Substitutions in a minibinder against a GHKL domain-containing protein

The target is a GHKL domain-containing protein from Amedibacillus dolichus.

Target sequence: MNQQYDVLEEALEDLSTSVFHEFNSMYSQSYTLNMLITDNLQTLKDSNIQISTKLKCIELPFEEATDEYNLFKELLNIGINACQSFSESVIYILSEDHYSQIVFQFIYPAIADETEKIVGNKVLEKIIHNNNIHSVYRYNDKNQEMRIALIFQAKTNERIE

Starting binder sequence: SLKRFIFDKNYKMQKKSLKPHAKRFRRESLQIAYDFNGAGAGLELKEVEKIIDRIIDRQFEIWEKQMKEKEKKYLKN

Modelled complex:
């Protein structure tokens, strides 16, 4: 019996954890967002844009799936367009579940405060209204970072995590 | 429905991506086994490949199980 096979298997288990964790981290918990990121992969690569996601909620409580798609599509377009002013960029997409509320954040580099542009966006305005979302916009001129925070009311008490 | 289309597309996209990751795992695992043998471990390639195959098969099964449970949650409504 060669004990080195057991030692090898332990090392390979560690490797498998690393390799397949990387695979799992390529995809967010939002299936709609995964699809939209994949549809834009060439543009993201060509513009040297990285997407960093940390979604603690599986699904945001939209009234209709088309609202989710159109919101994420419009946000991605906004972020990608703003990133064109930079040689490389990271867009952050975050969600957190705070029991009674879900906080979704879209954070991207921007040369200037984009709040008026975003507030005047008819696609976003309609979706925010239809889903009773509370929106907060902040621009940090020290690091040239635009933040769009969308606050959803939590669904039912029988939510699955 | 739209949710079914979105989920099925995600399933296909992820399954397609899982194969290159398994291929990378196999390649790097063989390198580790070669390093063990360079240090005198005396490992047979056939037995090493059995270990590698077992780990890969388990990862595919874990992923399939996870996707099945995610499908139930996502399509609940």
């Amino acid at each position: 019996m060669n004990q080195q096979y057991d030692v090898l298997e332990e090392a390979l288990e560690d490797l498998s954890t690393s390799v397949f964790h990387e695979f799992n981290s390529m995809y967010s918990q939002s299936y709609t967002l995964n699809m939209l990121i994949t549809d834009n992969l060439q543009t993201l690569k060509d513009s040297n844009i990285q997407i960093s996601t940390k979604l603690k909620c599986i699904e945001l409580p939209f009234e209709e799936a088309t609202d989710e798609y159109n919101l994420f599509k419009e946000l991605l377009n906004i972020g990608i367009n703003a990133c064109q002013s930079f040689s490389e960029s990271v867009i952050y997409i975050l969600s957190e579940d705070h029991y009674s509320q879900i906080v979704f954040q879209f954070i991207y580099p921007a040369i200037a405060d984009e709040t008026e542009k975003i507030v005047g966006n008819k696609v976003l305005e309609k979706i925010i209204h239809n889903n009773n979302i509370h929106s907060v916009y902040r621009y940090n001129d020290k690091n040239q970072e635009m933040r769009i925070a969308l606050i959803f009311q939590a669904k039912t008490n029988e939510r699955i995590e | 429905s739209l949710k079914r289309f979105i989920f099925d597309k995600n399933y296909k996209m992820q399954k397609k991506s899982l194969k290159p990751h398994a291929k990378r795992f196999r390649r790097e695992s063989l390198q580790i086994a070669y390093d063990f043998n360079g240090a005198g471990a005396g490992l047979e390639l056939k037995e090493v490949e059995k270990i590698i195959d077992r780990i890969i098969d388990r990862q595919f099964e874990i992923w399939e199980k996870q996707m099945k449970e995610k499908e139930k949650k996502y399509l609940k409504n």

Every structure and outcome described here is a computed prediction, and none comes from measurement.

Problem 1. The starting binder, as the current lead, receives Lys3Asn and Asn10Leu in its first helix. Lys3 grazes target Ala65, while Asn10 rests against target Tyr31 and hydrogen-bonds to its backbone and to target Asn34. How does the design fare?

Solution. Predicted binding is weaker, and neither substitution is kept. Asn3 brushes target Ala65 and Thr66. Leu10 touches target Tyr31 and Met35, but its side chain cannot form hydrogen bonds, and binder Ile6 and Phe7 lose contact with Tyr31. The missing bonds are a plausible cause, although the two substitutions cannot be judged separately.

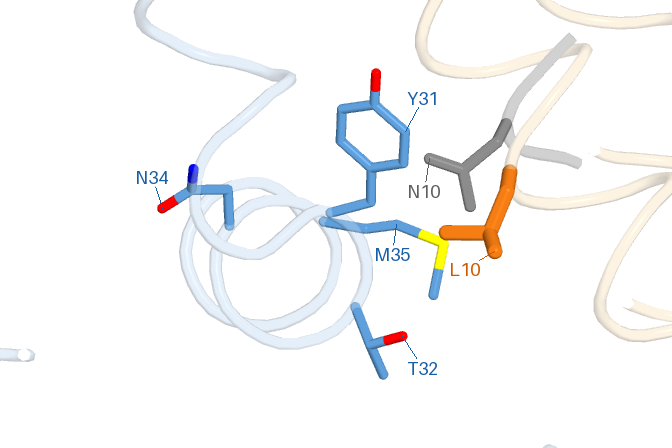
Asn10Leu, with the old side chain in gray, the new one in orange, and target Tyr31, Thr32, Asn34 and Met35 in blue. Here and below, any dashes link polar atoms that lie close in one sampled model; only those that persist from model to model count as bonds in the text.

Problem 2. Binder Gln14, in the first helix, lies against target Tyr27. What does Gln14Glu do?

Solution. The modelled interaction is about as strong as before, so the current lead stays. Glu14 keeps the contact with Tyr27, which probably depends more on the shape these side chains share than on charge.

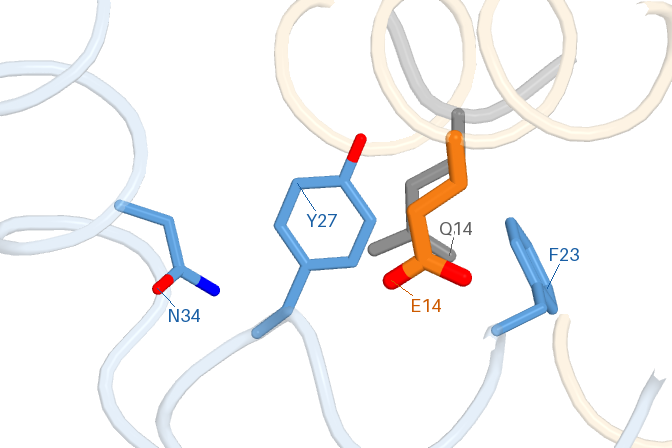
Gln14Glu with target Phe23, Tyr27 and Asn34.

Problem 3. Ala33Phe puts a ring late in the binder's first helix, where alanine touches target Leu8. What happens?

Solution. Predicted binding hardly changes, and Ala33 is retained. Despite its size, Phe33 only skims Leu8, suggesting that this position offers little extra hydrophobic surface for a ring to cover.

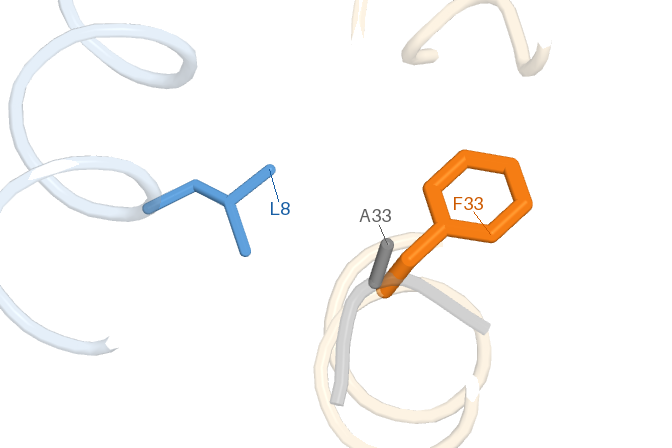
Ala33Phe with target Leu8.

Problem 4. Midway along the first helix, binder His21 contacts target Val19, Phe23 and Met26. How does His21Phe compare?

Solution. The modelled interaction gets stronger, and this design becomes the current lead. Phe21 keeps those neighbours and also reaches target Phe20 and Glu22. The patch is largely hydrophobic, so a nonpolar ring likely suits it better than histidine, whose nitrogens are costly to bury without partners.

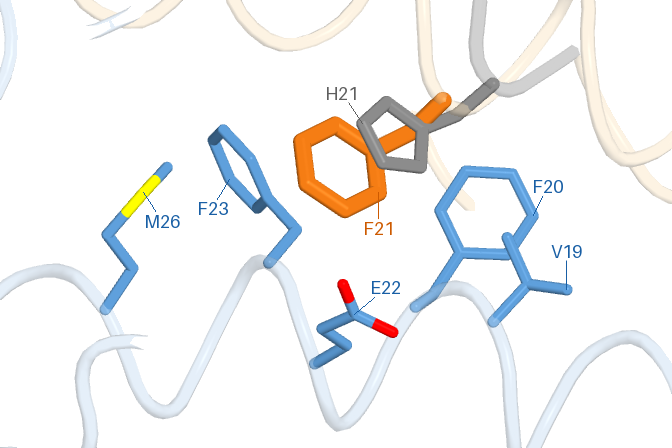
His21Phe with target Val19, Phe20, Glu22, Phe23 and Met26.

Problem 5. In the current lead, Ser17 of the first helix sits against target Tyr27 and hydrogen-bonds to it. What follows from Ser17Gln?

Solution. Predicted binding is weaker, so Ser17 stays. Gln17 gives up Tyr27 and touches target Leu41 instead. Glutamine can form hydrogen bonds too, but it is probably too long to place its polar end where serine's hydroxyl sits.

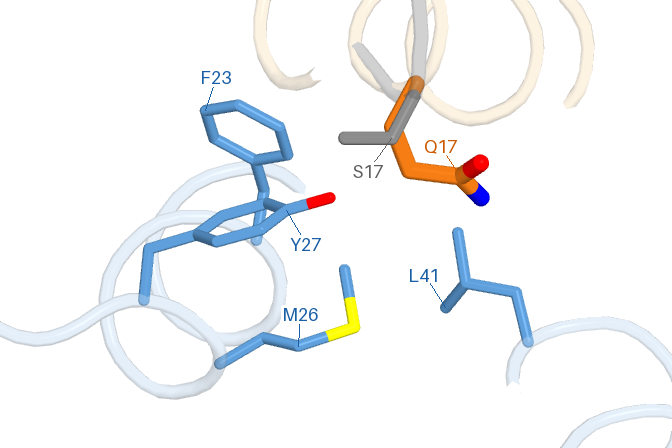
Ser17Gln with target Phe23, Met26, Tyr27 and Leu41.

Problem 6. This design combines Phe21Trp and Ile32Leu in the binder's first helix. Phe21 contacts target Val19, Phe20, Glu22, Phe23 and Met26, and Ile32 touches target Leu12. What is the effect?

Solution. The modelled interaction gets weaker, and both are dropped. Leu32 adds target Leu8 and Ala11, but Trp21 loses Val19 and Phe20, and binder Leu18, Phe25 and Trp63 also lose hydrophobic contacts. Tryptophan may be too bulky for the patch, though Leu32 could share the responsibility.

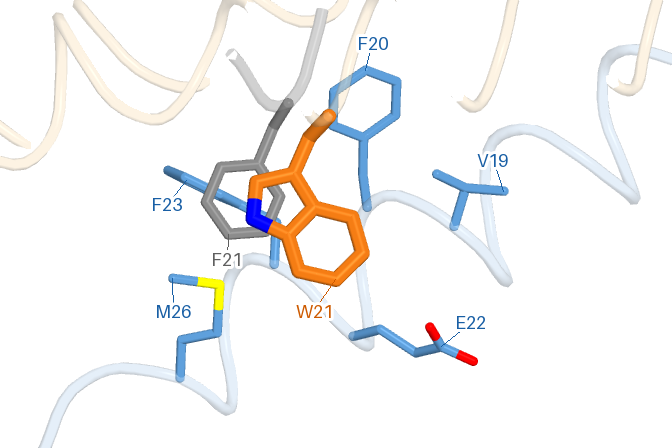
Phe21Trp with target Val19, Phe20, Glu22, Phe23 and Met26.

Problem 7. Ser29Ala removes a hydroxyl from the binder's first helix, where serine meets target Leu12. How does predicted binding respond?

Solution. It stays about level, and the substitution is not adopted. Ala29 still meets Leu12, so the hydroxyl appears to matter little beside this nonpolar partner.

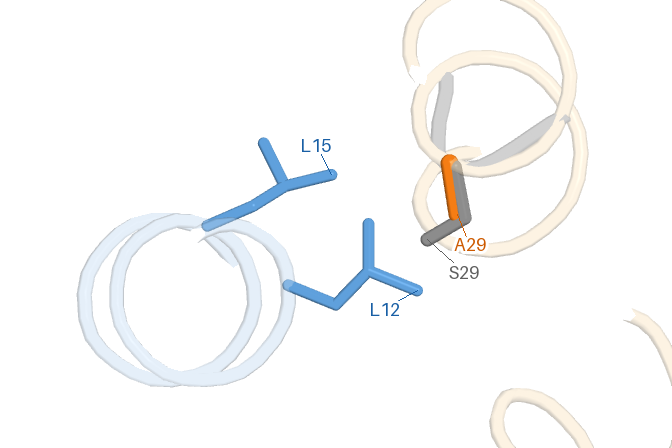
Ser29Ala with target Leu12 and Leu15.

Problem 8. On the second helix, binder Ile55 lies against target Leu12 and Glu13. What comes of Ile55His?

Solution. There is no clear change in the modelled interaction, and Ile55 remains. His55 keeps both neighbours and adds a hydrogen bond to target Glu9, while binder Ile32 and Ala33 part from target Leu12 and Leu8, respectively. The gain and the losses may cancel.

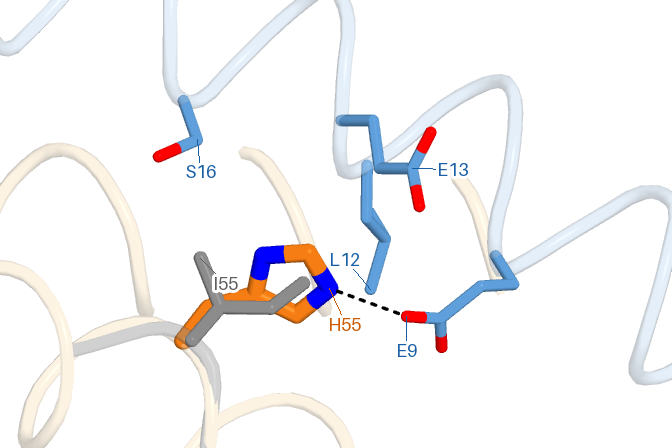
Ile55His with target Glu9, Leu12, Glu13 and Ser16.

Problem 9. Leu2, at the start of the current lead's first helix, has no consistent contact with the target. What does Leu2Phe do?

Solution. Predicted binding is weaker, and the design is set aside. Phe2 reaches target Ala65, Thr66 and Tyr69, but these added contacts do not explain the decline.

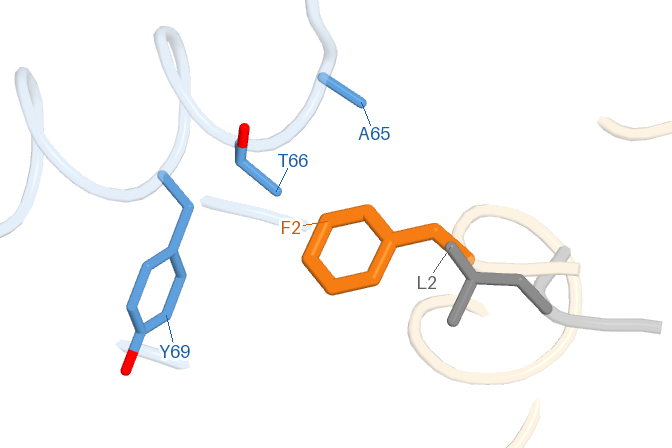
Leu2Phe with target Ala65, Thr66 and Tyr69, the old binder superimposed on the new pose.

Problem 10. Leu2Phe is now paired with Gln59Met in the binder's second helix. Leu2 lacks a regular partner, and Gln59 touches target Phe20. How does the pair fare?

Solution. Predicted binding is stronger, and both substitutions join Phe21 in the current lead. Phe2 again meets target Ala65, Thr66 and Tyr69, while Met59 touches target Ser16 and Phe20. Binder Ile62 gains contact with Phe20 as binder Leu18 and Phe25 lose it, and binder Lys9 forms a salt bridge with target Asp39. Since Leu2Phe alone is unfavorable, Gln59Met makes the difference, at least alongside Phe2. Flexible, nonpolar methionine probably fits against the Phe20 ring better than an amide does.

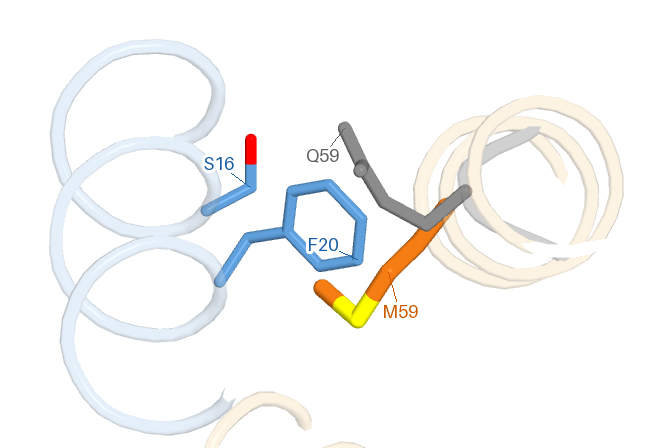
Gln59Met with target Ser16 and Phe20.

Problem 11. Asn10Gly and Ser29Asn both alter the binder's first helix. Asn10 hydrogen-bonds to target Asn34 and the backbone of target Tyr31, and Ser29 touches target Leu12. What happens?

Solution. The modelled interaction gets far weaker, and both are discarded. The binder cannot be placed reliably on the target, so its new contacts are unknown. Glycine lacks the hydrogen-bonding side chain and tends to loosen helices, while Asn29 may sit poorly beside a leucine. Either could contribute.

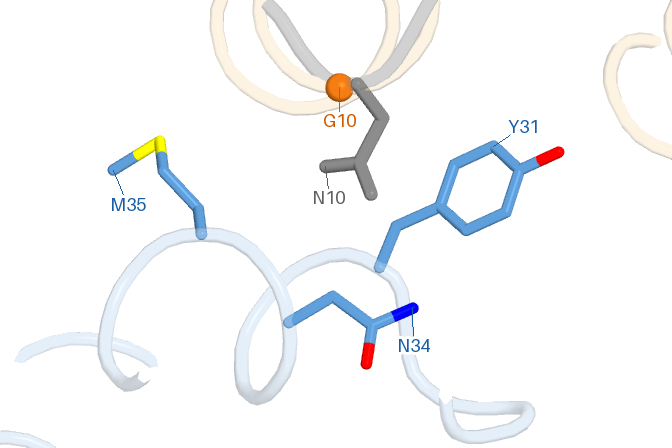
Asn10Gly with target Tyr31, Asn34 and Met35.

Problem 12. Near the end of the second helix, binder Tyr74 rests against target Tyr31. What is the result of Tyr74Leu?

Solution. Predicted binding is much weaker, so Tyr74 stays. Leu74 finds no lasting contact with the target. Leucine is hydrophobic, but it seems to lack the reach or the flat aromatic face needed to meet Tyr31 from here.

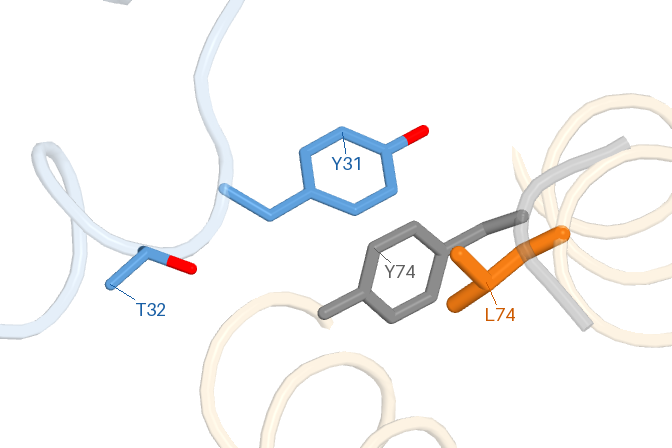
Tyr74Leu with target Tyr31 and Thr32.

Problem 13. The binder's first helix takes Met13Arg and Ala33Leu. Met13 contacts target Met35 and Thr38, and Ala33 contacts target Leu8. How does this compare with the current lead?

Solution. The modelled interaction is far weaker, and neither is kept. Arg13 still touches Thr38, hydrogen-bonds to the Met35 backbone and forms a salt bridge with target Asp39, yet binder Asn10 loses its bond to target Asn34. Leu33 only grazes Leu8. The new polar links may not repay the cost of putting a charge in methionine's place. The earlier tolerance of Phe33 fits that reading, but Arg13 is not tested alone.

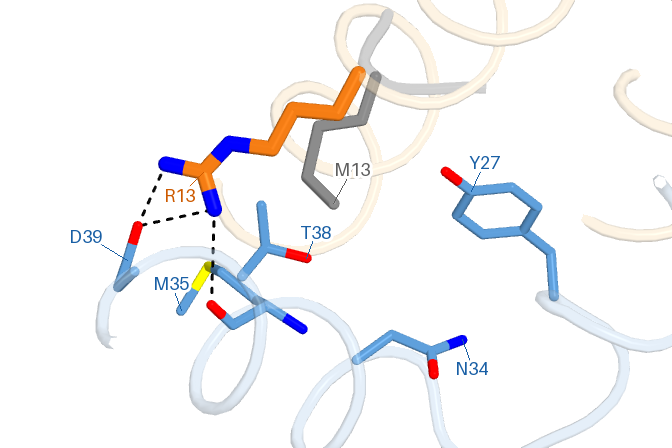
Met13Arg with target Tyr27, Asn34, Met35, Thr38 and Asp39.

Problem 14. In the loop between the binder's helices, Glu44 hydrogen-bonds through its backbone to target Tyr5. What does Glu44Asp do?

Solution. Predicted binding is essentially unchanged, and Glu44 is retained. Asp44 makes the same bond, presumably because a backbone contact depends little on side-chain length.

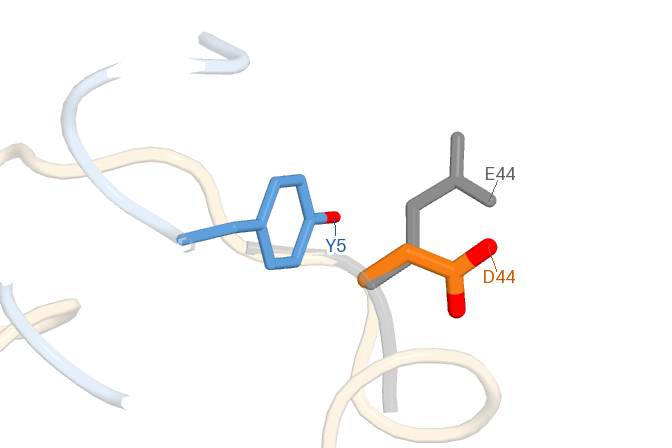
Glu44Asp with target Tyr5.

Problem 15. Gln14Glu is tried again, now in a binder carrying Phe2, Phe21 and Met59. Gln14 still lies against target Tyr27. What happens in this setting?

Solution. The modelled interaction again holds about steady, and Gln14 stays. Glu14 touches target Phe23 as well as Tyr27. Binder Asn10 loses its hydrogen bond to target Asn34, which suggests that losing this bond alone need not be costly.

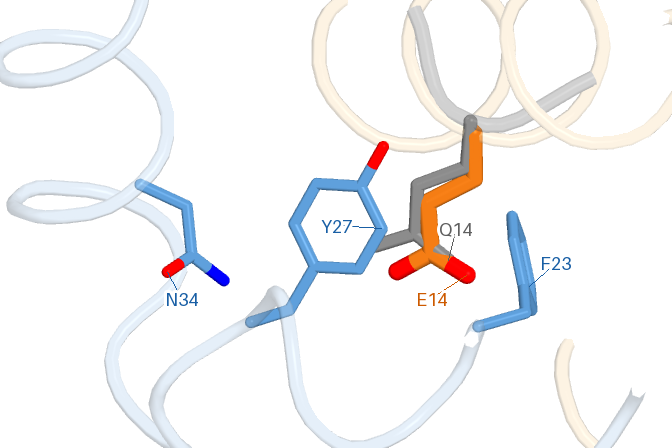
Gln14Glu with target Phe23, Tyr27 and Asn34.

Problem 16. Phe25Leu and Ala33Glu come together in the binder's first helix. Phe25 contacts target Leu12, Leu15 and Ser16, and Ala33 touches target Leu8. What is the outcome?

Solution. Predicted binding is about the same, and the current lead stands. Leu25 keeps Leu15 and Ser16 and exchanges Leu12 for target Val19, while Glu33 only brushes Leu8. A smaller hydrophobic residue seems adequate at position 25, unless the substitutions offset each other.

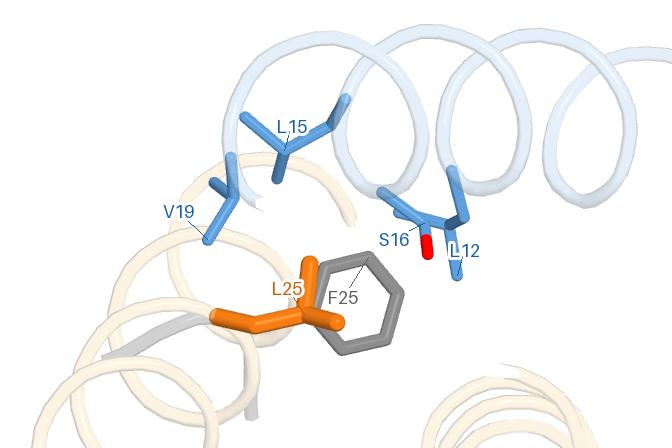
Phe25Leu with target Leu12, Leu15, Ser16 and Val19.

Problem 17. Binder Lys70, in the second helix, lies against target Tyr31. How does Lys70Leu fare?

Solution. The modelled interaction gets much weaker, so Lys70 remains. Leu70 makes only glancing contact with Tyr31. Its branched, nonpolar side chain may be a poor match for this side of the tyrosine.

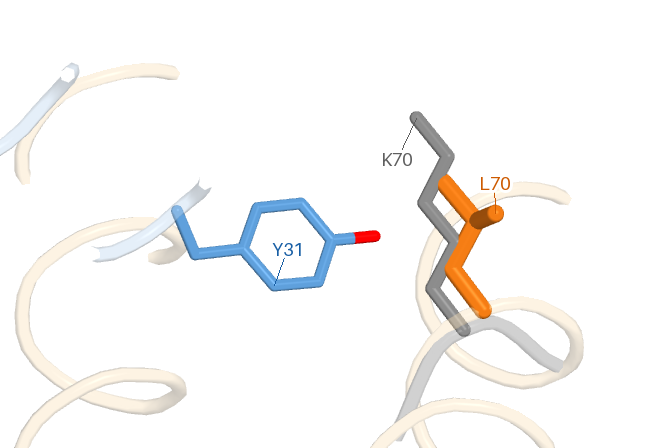
Lys70Leu with target Tyr31.

Problem 18. Lys70Asp is combined with Phe36Val, late in the binder's first helix. Lys70 touches target Tyr31, and Phe36 touches target Val7 and Leu8. What follows?

Solution. Little changes in predicted binding, and neither substitution is carried forward. Val36 has no regular target partner, whereas Asp70 both touches Tyr31 and hydrogen-bonds to it. Binder Tyr74 also reaches target Glu59. Taken with Lys70Leu, this suggests that position 70 needs to engage Tyr31 but need not be positive. The Phe36 contacts may be dispensable, or Asp70 may make up for them.

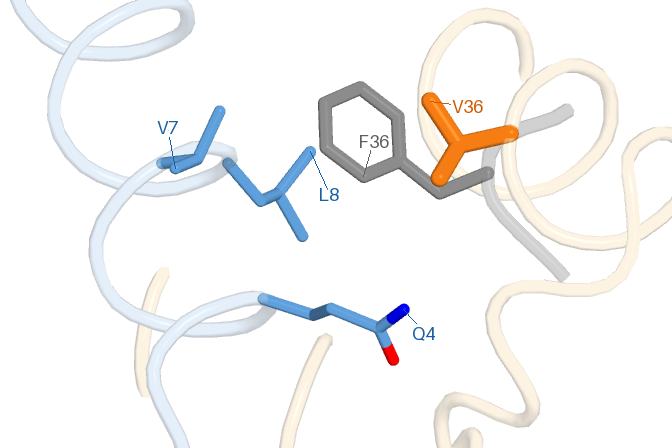
Phe36Val with target Gln4, Val7 and Leu8.

Problem 19. Phe2Ile changes the binder's first helix and Ile51Thr its second. Phe2 contacts target Ala65, Thr66 and Tyr69, and Ile51 contacts target Tyr5 and Glu9. What is the effect?

Solution. Predicted binding is weaker, and both are dropped. Ile2 keeps only Thr66, and Thr51 only Glu9. Each smaller side chain loses a target tyrosine, so reduced packing at either site could be responsible.

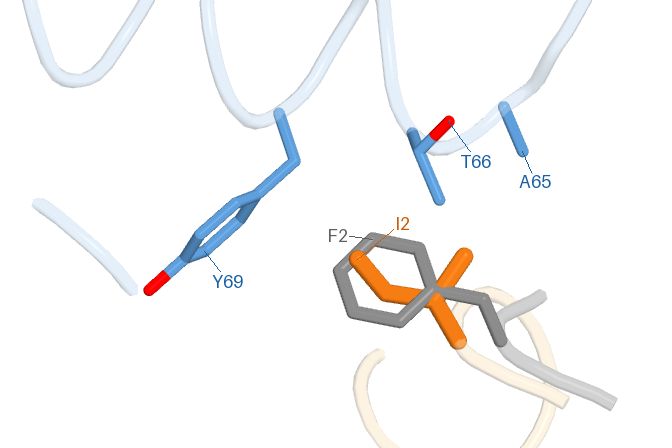
Phe2Ile with target Ala65, Thr66 and Tyr69.

The best design overall comes from Problem 10 and carries Leu2Phe, His21Phe and Gln59Met. Its predicted binding is far stronger than that of the starting binder, and its interface is modelled with confidence.

Final binder sequence: SFKRFIFDKNYKMQKKSLKPFAKRFRRESLQIAYDFNGAGAGLELKEVEKIIDRIIDRMFEIWEKQMKEKEKKYLKN

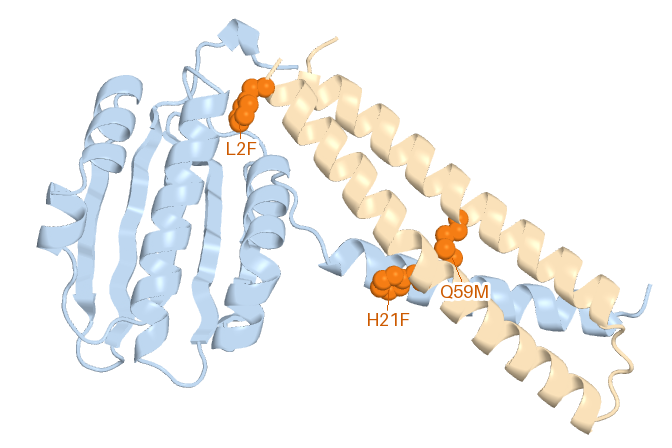
The whole final complex, with the target in pale blue, the binder in pale orange and the side chains that differ from the start as orange spheres.

Against this target, the predictions favor nonpolar side chains of the right size around target Val19, Phe20, Phe23 and Met26: phenylalanine at binder position 21 and methionine at 59. Binder Phe2 accompanies Met59 but is unfavorable without it. The predictions also favor keeping target Tyr31 surrounded, with asparagine at binder position 10, tyrosine at 74 and a polar residue that reaches the tyrosine at 70. Nearby, they prefer a small hydrogen-bonding serine at 17, facing target Tyr27, and probably methionine at 13, facing target Met35 and Thr38.

Binder positions 14, 29, 33, 44 and 55 accept the single substitutions tried there without predicted gain. The changes to avoid, by these predictions, are leucine at 70 or 74 and glutamine at 17. Paired substitutions give less certain warnings against leucine or glycine at 10, arginine at 13, tryptophan at 21, and shrinking positions 2 and 51 together. Added contacts alone do not ensure stronger predicted binding, which seems to depend on matching each side chain's size and polarity to the surface it faces.